# Shaping a nanobody against an XRE family transcriptional regulator

An arginine, set among hydrophobic and acidic neighbours, marks a largely helical site on the target, an XRE family transcriptional regulator. Every structure and binding change described here comes from computation, and none from experiment.

Target sequence: MKTLDSFVEEYERIQPEMDVIRAIVDARISQNLTQKQLAERTGINQADISKLENGTRNPSLNLLKRLAEGMGMVLKIEFVPKAKV

Starting nanobody: QVQLVESGGGLVQPGGSLRLSCAASGFTISSYLTTWVRQAPGKGPEWIAVIFEGGNIVRTDSTKGRFTISRDNAKNTLYLQMTSLKPEDTALYYCAKEDSSGRSVFYRGPGTQVTVSS

The two are predicted to dock like this:
């Protein structure tokens, strides 16, 4: 089994953005919504939802709140301590 | 046993195109985050693109949209379509998969060399 190499540091720099993208997609799928249905619920253009989910647009906090409302979910944000070196 | 084997690299002229393949075995490719990464000699690794389990794709801006990641779930294979290649794209290209959810641990293959020169 081939494991860990030095690119992990590069990935960790962008992981918060990746986590947000993953969270949006996972939440939408968990509610059995297509991108089109989410657009209808939120009033957000479907193309903009697609851009959020493929990382070409950075969401504002207000946009995240609208997404959560349209999915019937609560937006919760946490800051967690880093592991000590 | 998890295995990733890259192929499709080679010598290509500037402006050319290549399609890299990453054959996966020992796991279902659509069940994990998978990615293409490149590393030139003496430099740090640079991620290129990610496909999440749900099929959505995120790409790095540094390649200016010239590289496209995709997968074929029936063949359990990840692809990287590269176009408009430049000498600075010369590197070892390898695919990787995320190990377990919640960890920054990846399995990778040995890589395939891409050399862009006139």
């Amino acid at each position: 089994m081939k494991t860990l190499d030095s690119f992990v540091e590069e990935y960790e720099r962008i992981q918060p953005e990746m986590d947000v993208i993953r969270a949006i997609v996972d939440a939408r799928i968990s509610q059995n919504l297509t991108q089109k249905q989410l657009a209808e619920r939120t009033g957000i253009n479907q193309a903009d939802i697609s851009k959020l989910e493929n990382g070409t647009r950075n969401p504002s906090l207000n946009l995240l709140k609208r997404l959560a409302e349209g999915m019937g979910m609560v937006l919760k944000i946490e800051f967690v301590p880093k592991a000590k070196v | 046993q998890v295995q990733l084997v890259e192929s499709g690299g080679g010598l290509v002229q500037p402006g050319g195109s290549l399609r890299l393949s990453c054959a996966a075995s020992g796991f279902t490719i659509s069940s994990y985050l998978t990615t293409w990464v490149r590393q030139a000699p003496g430099k740090g690794p640079e991620w290129i693109a990610v496909i999440f389990e749900g099929g959505n794709i995120v790409r790095t801006d540094s390649t200016k949209g010239r590289f496209t990641i995709s997968r074929d779930n029936a063949k359990n294979t990840l692809y990287l379509q590269m176009t408009s290649l430049k000498p600075e794209d010369t590197a070892l290209y390898y695919c990787a998969k995320e190990d377990s959810s919640g960890r920054s641990v990846f399995y990778r293959g040995p890589g395939t060399q891409v050399t862009v020169s006139s």

Numbering runs sequentially along each chain and follows no antibody scheme. Each mutant is compared with the working design, the best variant so far.

## The target's N-terminus and the CDR2 contacts

Problem: What does Y107R do in the binder's CDR3?

Solution: Predicted affinity is about the same, and the mutation is not kept. Tyr107 lies against target Met1, Lys2 and Thr3, whereas arginine finds no lasting partner. These N-terminal contacts appear to add little.

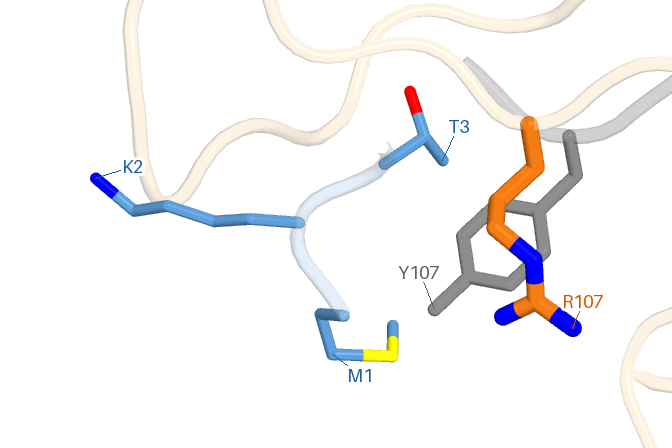
Y107R is shown beside target Met1, Lys2 and Thr3, with the old side chain gray, the new one orange and target residues blue. The close-ups each come from a single predicted structure, whose polar contacts are dashed; the text follows the consensus of the predictions, so the two can differ.

Problem: How does E53M in CDR2 fare?

Solution: It is predicted to weaken binding. Binder Glu53 forms a salt bridge with target Arg22, and the mutant cannot be placed reliably on the target. Losing the negative charge is a plausible cause.

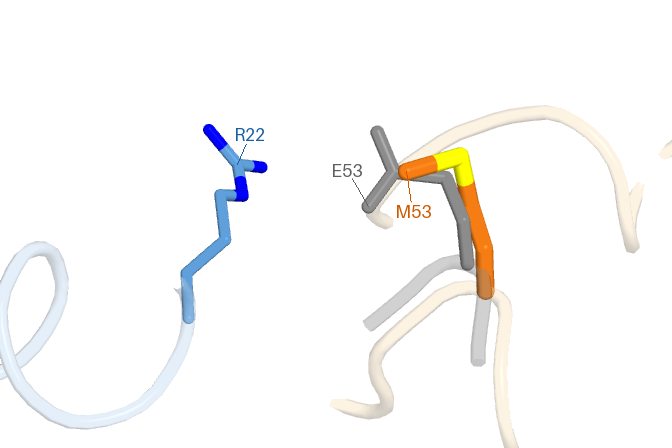
E53M is laid onto the earlier design's pose beside target Arg22.

Problem: What follows from F52Y, one position earlier?

Solution: Predicted affinity falls. Phe52 rests against target Met18, Ile21 and Arg22, while the tyrosine mutant has no dependable pose. The added hydroxyl may be costly to bury in this largely nonpolar patch.

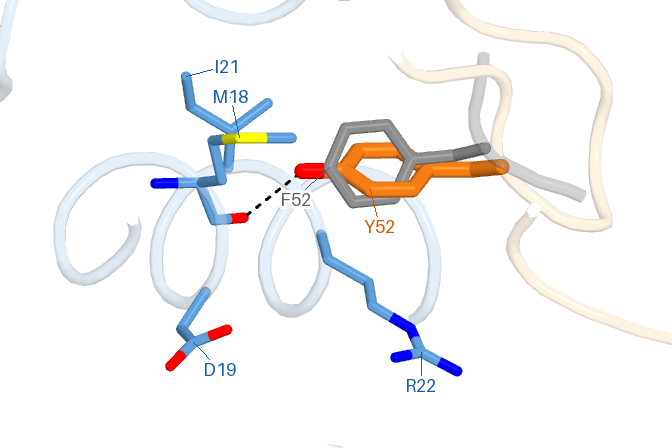
F52Y appears with target Met18, Asp19, Ile21 and Arg22.

## The helical face from target Tyr11 to Val25

Problem: What is the effect of T35Y in CDR1?

Solution: This mutant is expected to be a stronger binder and becomes the working design. Thr35 makes no stable contact, but the larger tyrosine reaches target Tyr11, and the pose shifts. Binder Trp47 gains a backbone hydrogen bond to target Glu10, binder Glu98 meets Tyr11, and binder Phe106 trades Tyr11 for target Val8. Binder Ser104 loses its hydrogen bond to target Gln15. The benefit may reflect both ring packing and this rearrangement.

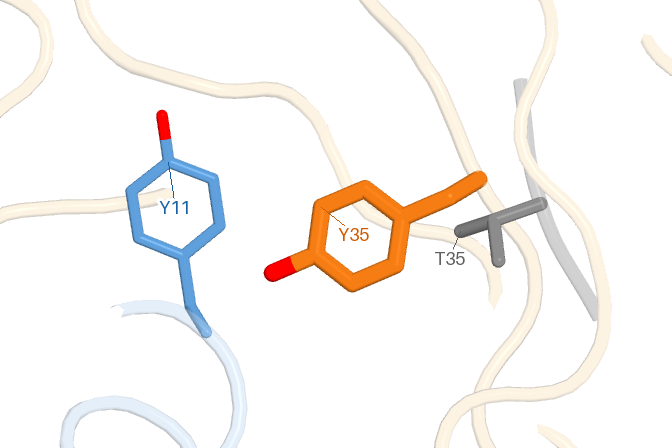
T35Y is drawn next to target Tyr11.

Problem: What happens with Y35F at the same position?

Solution: It is predicted to be tolerated, with no clear gain, so Tyr35 stays. Phenylalanine also sits against target Tyr11, which binder Phe106 now touches again. The ring seems to matter more than the hydroxyl.

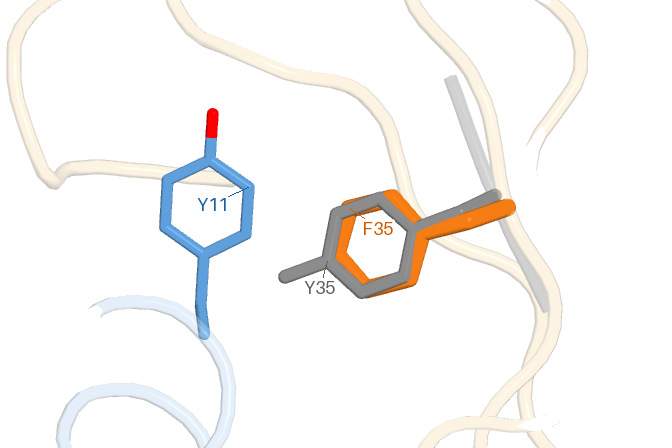
Y35F is shown with target Tyr11.

Problem: How does N56V in CDR2 compare?

Solution: Predicted affinity is far lower. Asn56 leans on target Val25, and no convincing pose emerges with valine. In the starting complex, Asn56 also hydrogen bonds to the backbone of target Glu53, suggesting a role for the amide that a branched, nonpolar side chain cannot fill.

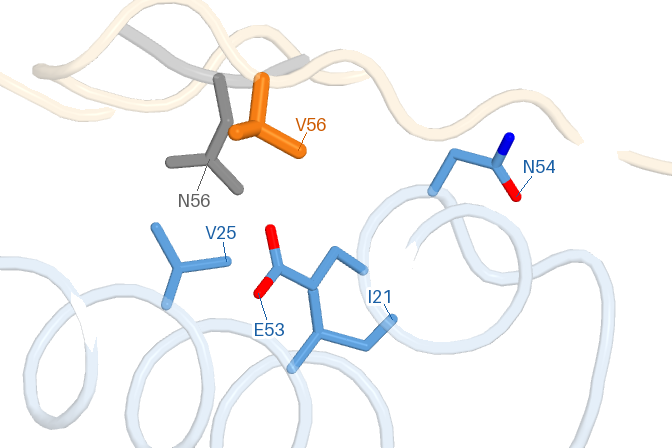
N56V appears among target Ile21, Val25, Glu53 and Asn54.

Problem: What does L33K do in CDR1?

Solution: It is predicted to be severely damaging. Leu33 lies against target Arg22, while the lysine mutant's placement is uncertain. Repulsion between two positive side chains is a likely explanation.

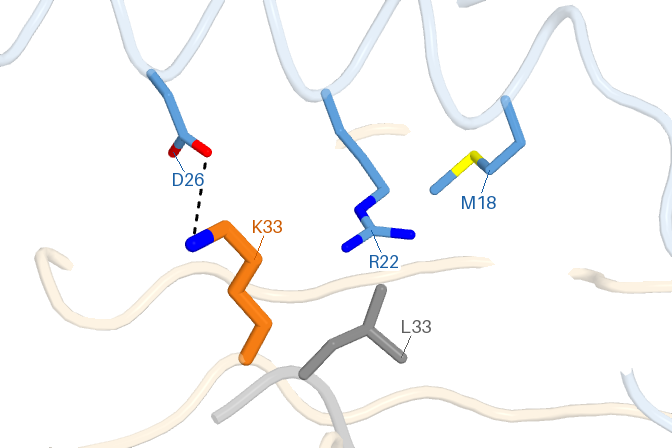
L33K is drawn with target Met18, Arg22 and Asp26.

Problem: What comes of G102S in CDR3?

Solution: Predicted affinity hardly moves, and glycine stays. Gly102 makes a backbone hydrogen bond to target Gln15, whereas serine holds no steady contact. That bond appears dispensable.

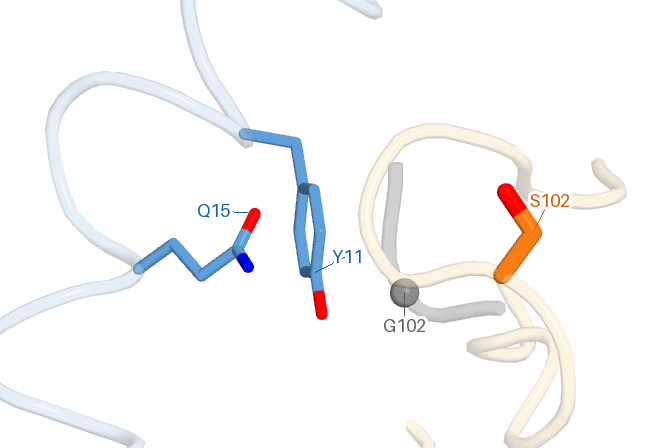
G102S is shown near target Tyr11 and Gln15.

Problem: How does E98V, also in CDR3, fare?

Solution: It is predicted to leave binding about level and is not adopted. Glu98 touches and hydrogen bonds to target Tyr11 and forms a salt bridge with target Arg22. Valine keeps only the packing against Tyr11. Perhaps glutamate's polar bonds just repay the cost of removing its charge from water.

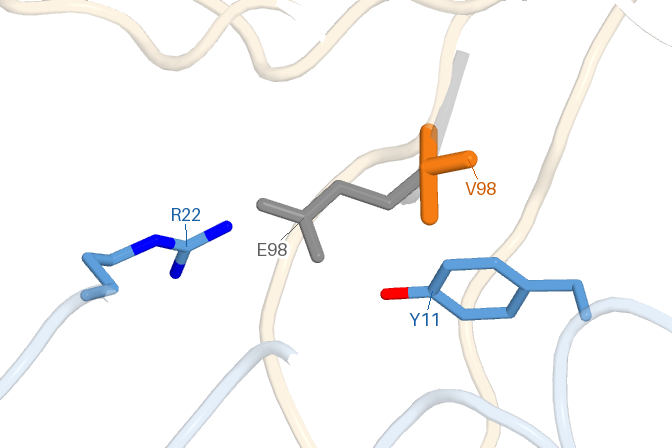
E98V appears with target Tyr11 and Arg22.

Problem: What is the effect of F52H in CDR2?

Solution: The mutant is expected to be a much weaker binder. Phe52 covers target Met18, Ile21 and Arg22, but histidine yields no trustworthy pose. Its smaller, more polar ring probably suits this patch poorly.

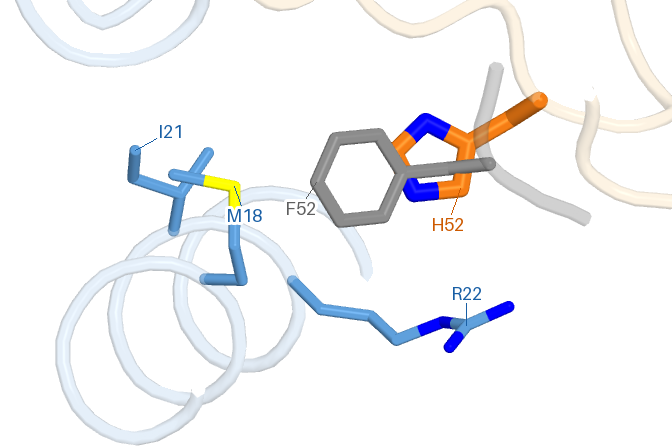
F52H is drawn against target Met18, Ile21 and Arg22.

Problem: How does F52Y behave with Tyr35 present?

Solution: Predicted affinity is again lower. Phenylalanine's fit against target Met18, Ile21 and Arg22 gives way to an uncertain pose. The results at this position all suggest a preference for a wholly nonpolar ring.

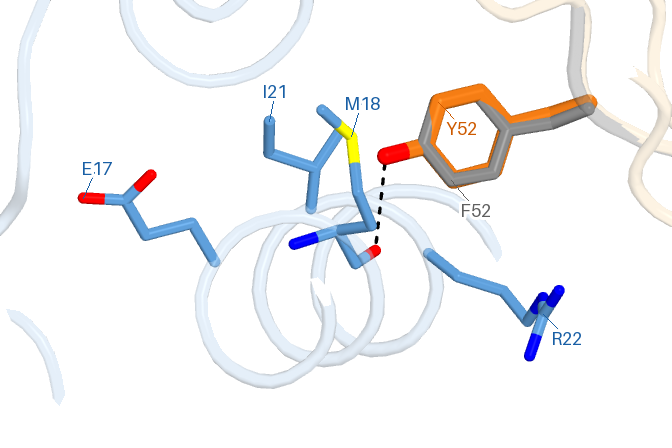
F52Y is shown with target Glu17, Met18, Ile21 and Arg22.

## CDR3 beside target Phe7 and Tyr11

Problem: What does F106L do in CDR3?

Solution: It is predicted to strengthen binding and joins the working design. Phe106 contacts target Phe7 and Val8, whereas the smaller leucine has no persistent contact in this model. The contacts do not explain the gain.

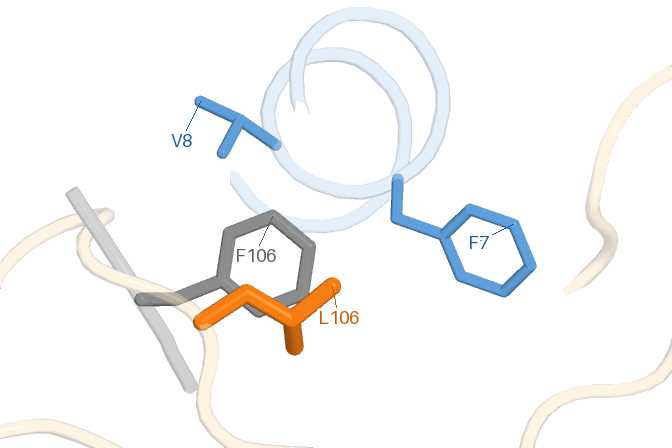
F106L appears beside target Phe7 and Val8.

Problem: What follows from E98F in the same loop?

Solution: Predicted affinity falls sharply. Glu98, although close to the like-charged target Asp19, bonds with target Tyr11 and Arg22. Phenylalanine retains only the packing against Tyr11. Valine gives up the same bonds without penalty in the earlier background, so bulk is the likelier problem.

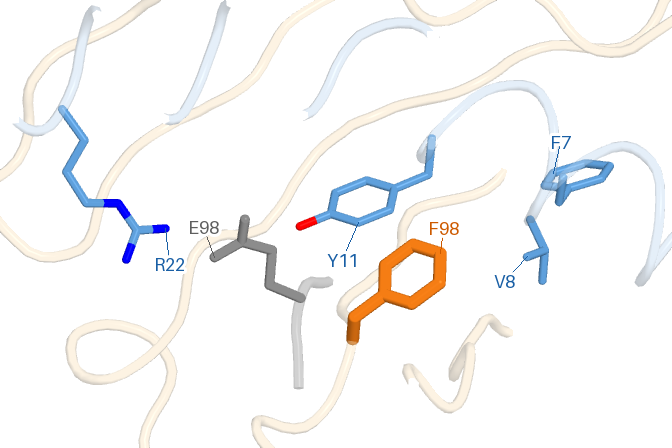
E98F is drawn with target Phe7, Val8, Tyr11 and Arg22.

Problem: And what of E98Y?

Solution: It is predicted to weaken binding greatly. Tyrosine stays against target Tyr11 but loses glutamate's hydrogen bond and salt bridge, and binder Gly102 loses its bond to target Gln15. Again, a large ring seems hard to accommodate.

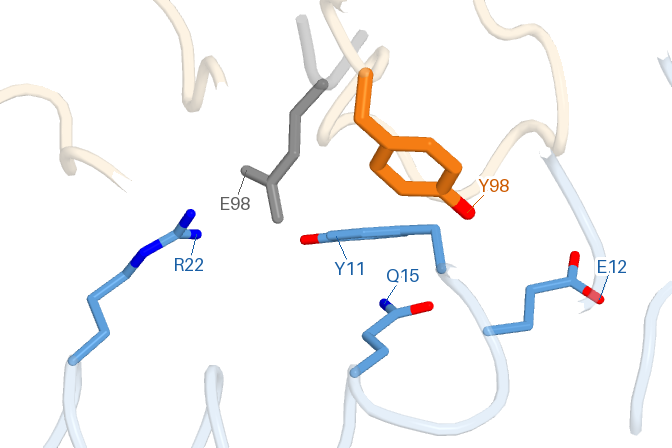
E98Y is shown with target Tyr11, Glu12, Gln15 and Arg22.

## The helix from target Met18 to Ile29

Problem: How does G54S in CDR2 compare?

Solution: Predicted affinity rises, and the mutation is carried forward. Gly54 has no stable contact, while serine just grazes target Val25, Asp26 and Ile29. Elsewhere, binder Leu106 gains contact with target Val8, binder Trp47 stops packing against target Glu10, and binder Gly102 loses its bond to target Gln15. Serine may fill a small gap or steady the loop, though such light contacts leave the cause uncertain.

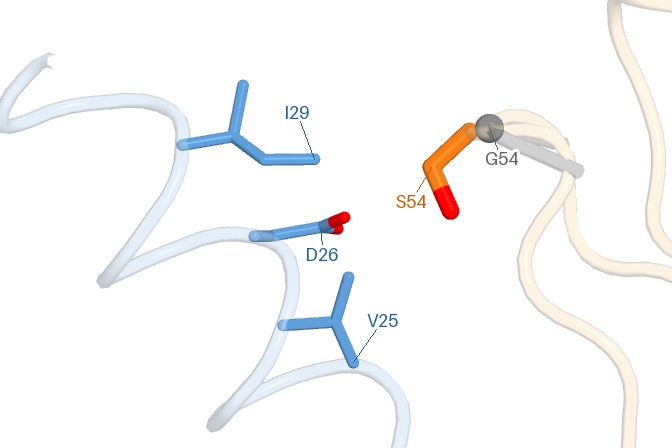
G54S appears near target Val25, Asp26 and Ile29.

Problem: What happens with L33F in CDR1?

Solution: The mutant is expected to be a weaker binder. Leu33 now only brushes target Tyr11, Met18 and Arg22, and phenylalanine packs against all three. The extra contact may amount to crowding.

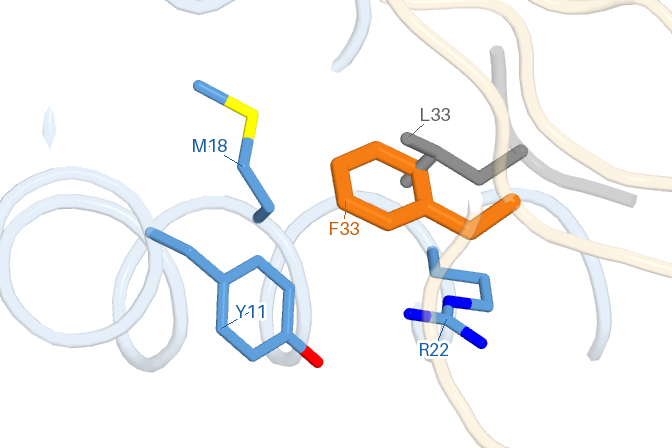
L33F is drawn with target Tyr11, Met18 and Arg22.

Problem: What does V58F do in CDR2?

Solution: It is predicted to be highly damaging. Val58 fits against target Met18, Ile21 and Asn54. Phenylalanine keeps the first two and swaps Asn54 for target Glu17 and Gly55. Binder Trp47 exchanges target Met18 for Glu10, and binder Leu106 loses target Val8, although binder Gly102 regains its bond to target Gln15. The larger ring probably disturbs the packing around Met18.

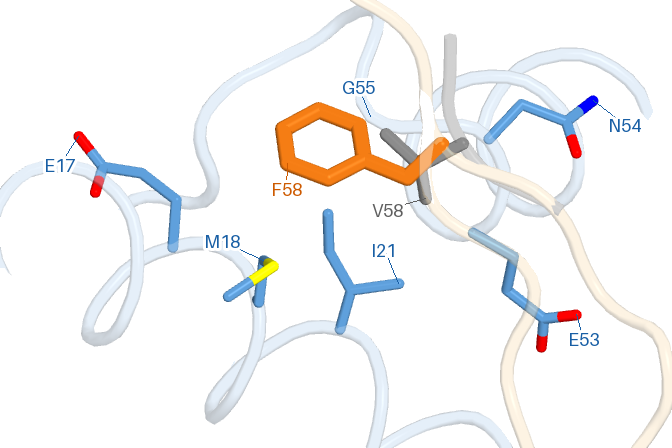
V58F is shown among target Glu17, Met18, Ile21, Glu53, Asn54 and Gly55.

Problem: How does E98Y in CDR3 behave with Ser54 present?

Solution: Predicted affinity is once more far lower. Tyrosine touches target Tyr11 and Gln15 and hydrogen bonds to the latter, replacing glutamate's bonds to Tyr11 and target Arg22. The new bond apparently cannot offset the ring's bulk.

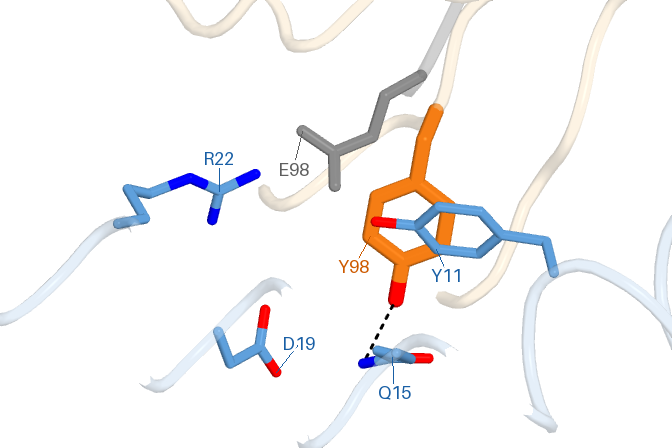
E98Y appears with target Tyr11, Gln15, Asp19 and Arg22.

## The whole interface

The best design of the series carries T35Y+G54S+F106L. Its predicted affinity is far higher than that of the start, and its interface is modelled with confidence.

Final nanobody: QVQLVESGGGLVQPGGSLRLSCAASGFTISSYLTYWVRQAPGKGPEWIAVIFESGNIVRTDSTKGRFTISRDNAKNTLYLQMTSLKPEDTALYYCAKEDSSGRSVLYRGPGTQVTVSS

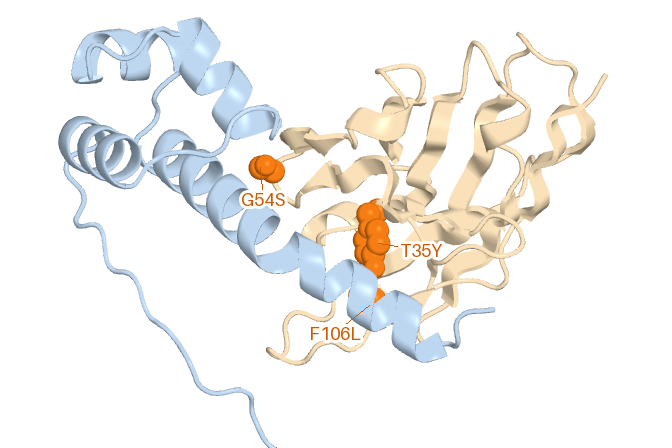
The final complex is shown with the target pale blue, the binder pale orange and the side chains that differ from the start as orange spheres.

The predictions favor a binder that covers two hydrophobic patches. Target Phe7 is surrounded by binder Val37, Gln39, Pro45, Tyr94, Leu106 and Arg108, and target Met18 by binder Trp47, Val50, Phe52 and Val58. Between them, target Tyr11 is well served by an aromatic ring at binder position 35.

Elsewhere on the binder, they favor phenylalanine at 52, glutamate at 53 facing target Arg22, serine at 54, asparagine at 56 and leucine at 106. Position 98 accepts glutamate or valine, while 102 and 107 tolerate the substitutions tried. They disfavor polar rings at 52, methionine at 53, valine at 56, a positive charge at 33, and bulky aromatic side chains at 33, 58 and 98, even where these add contacts.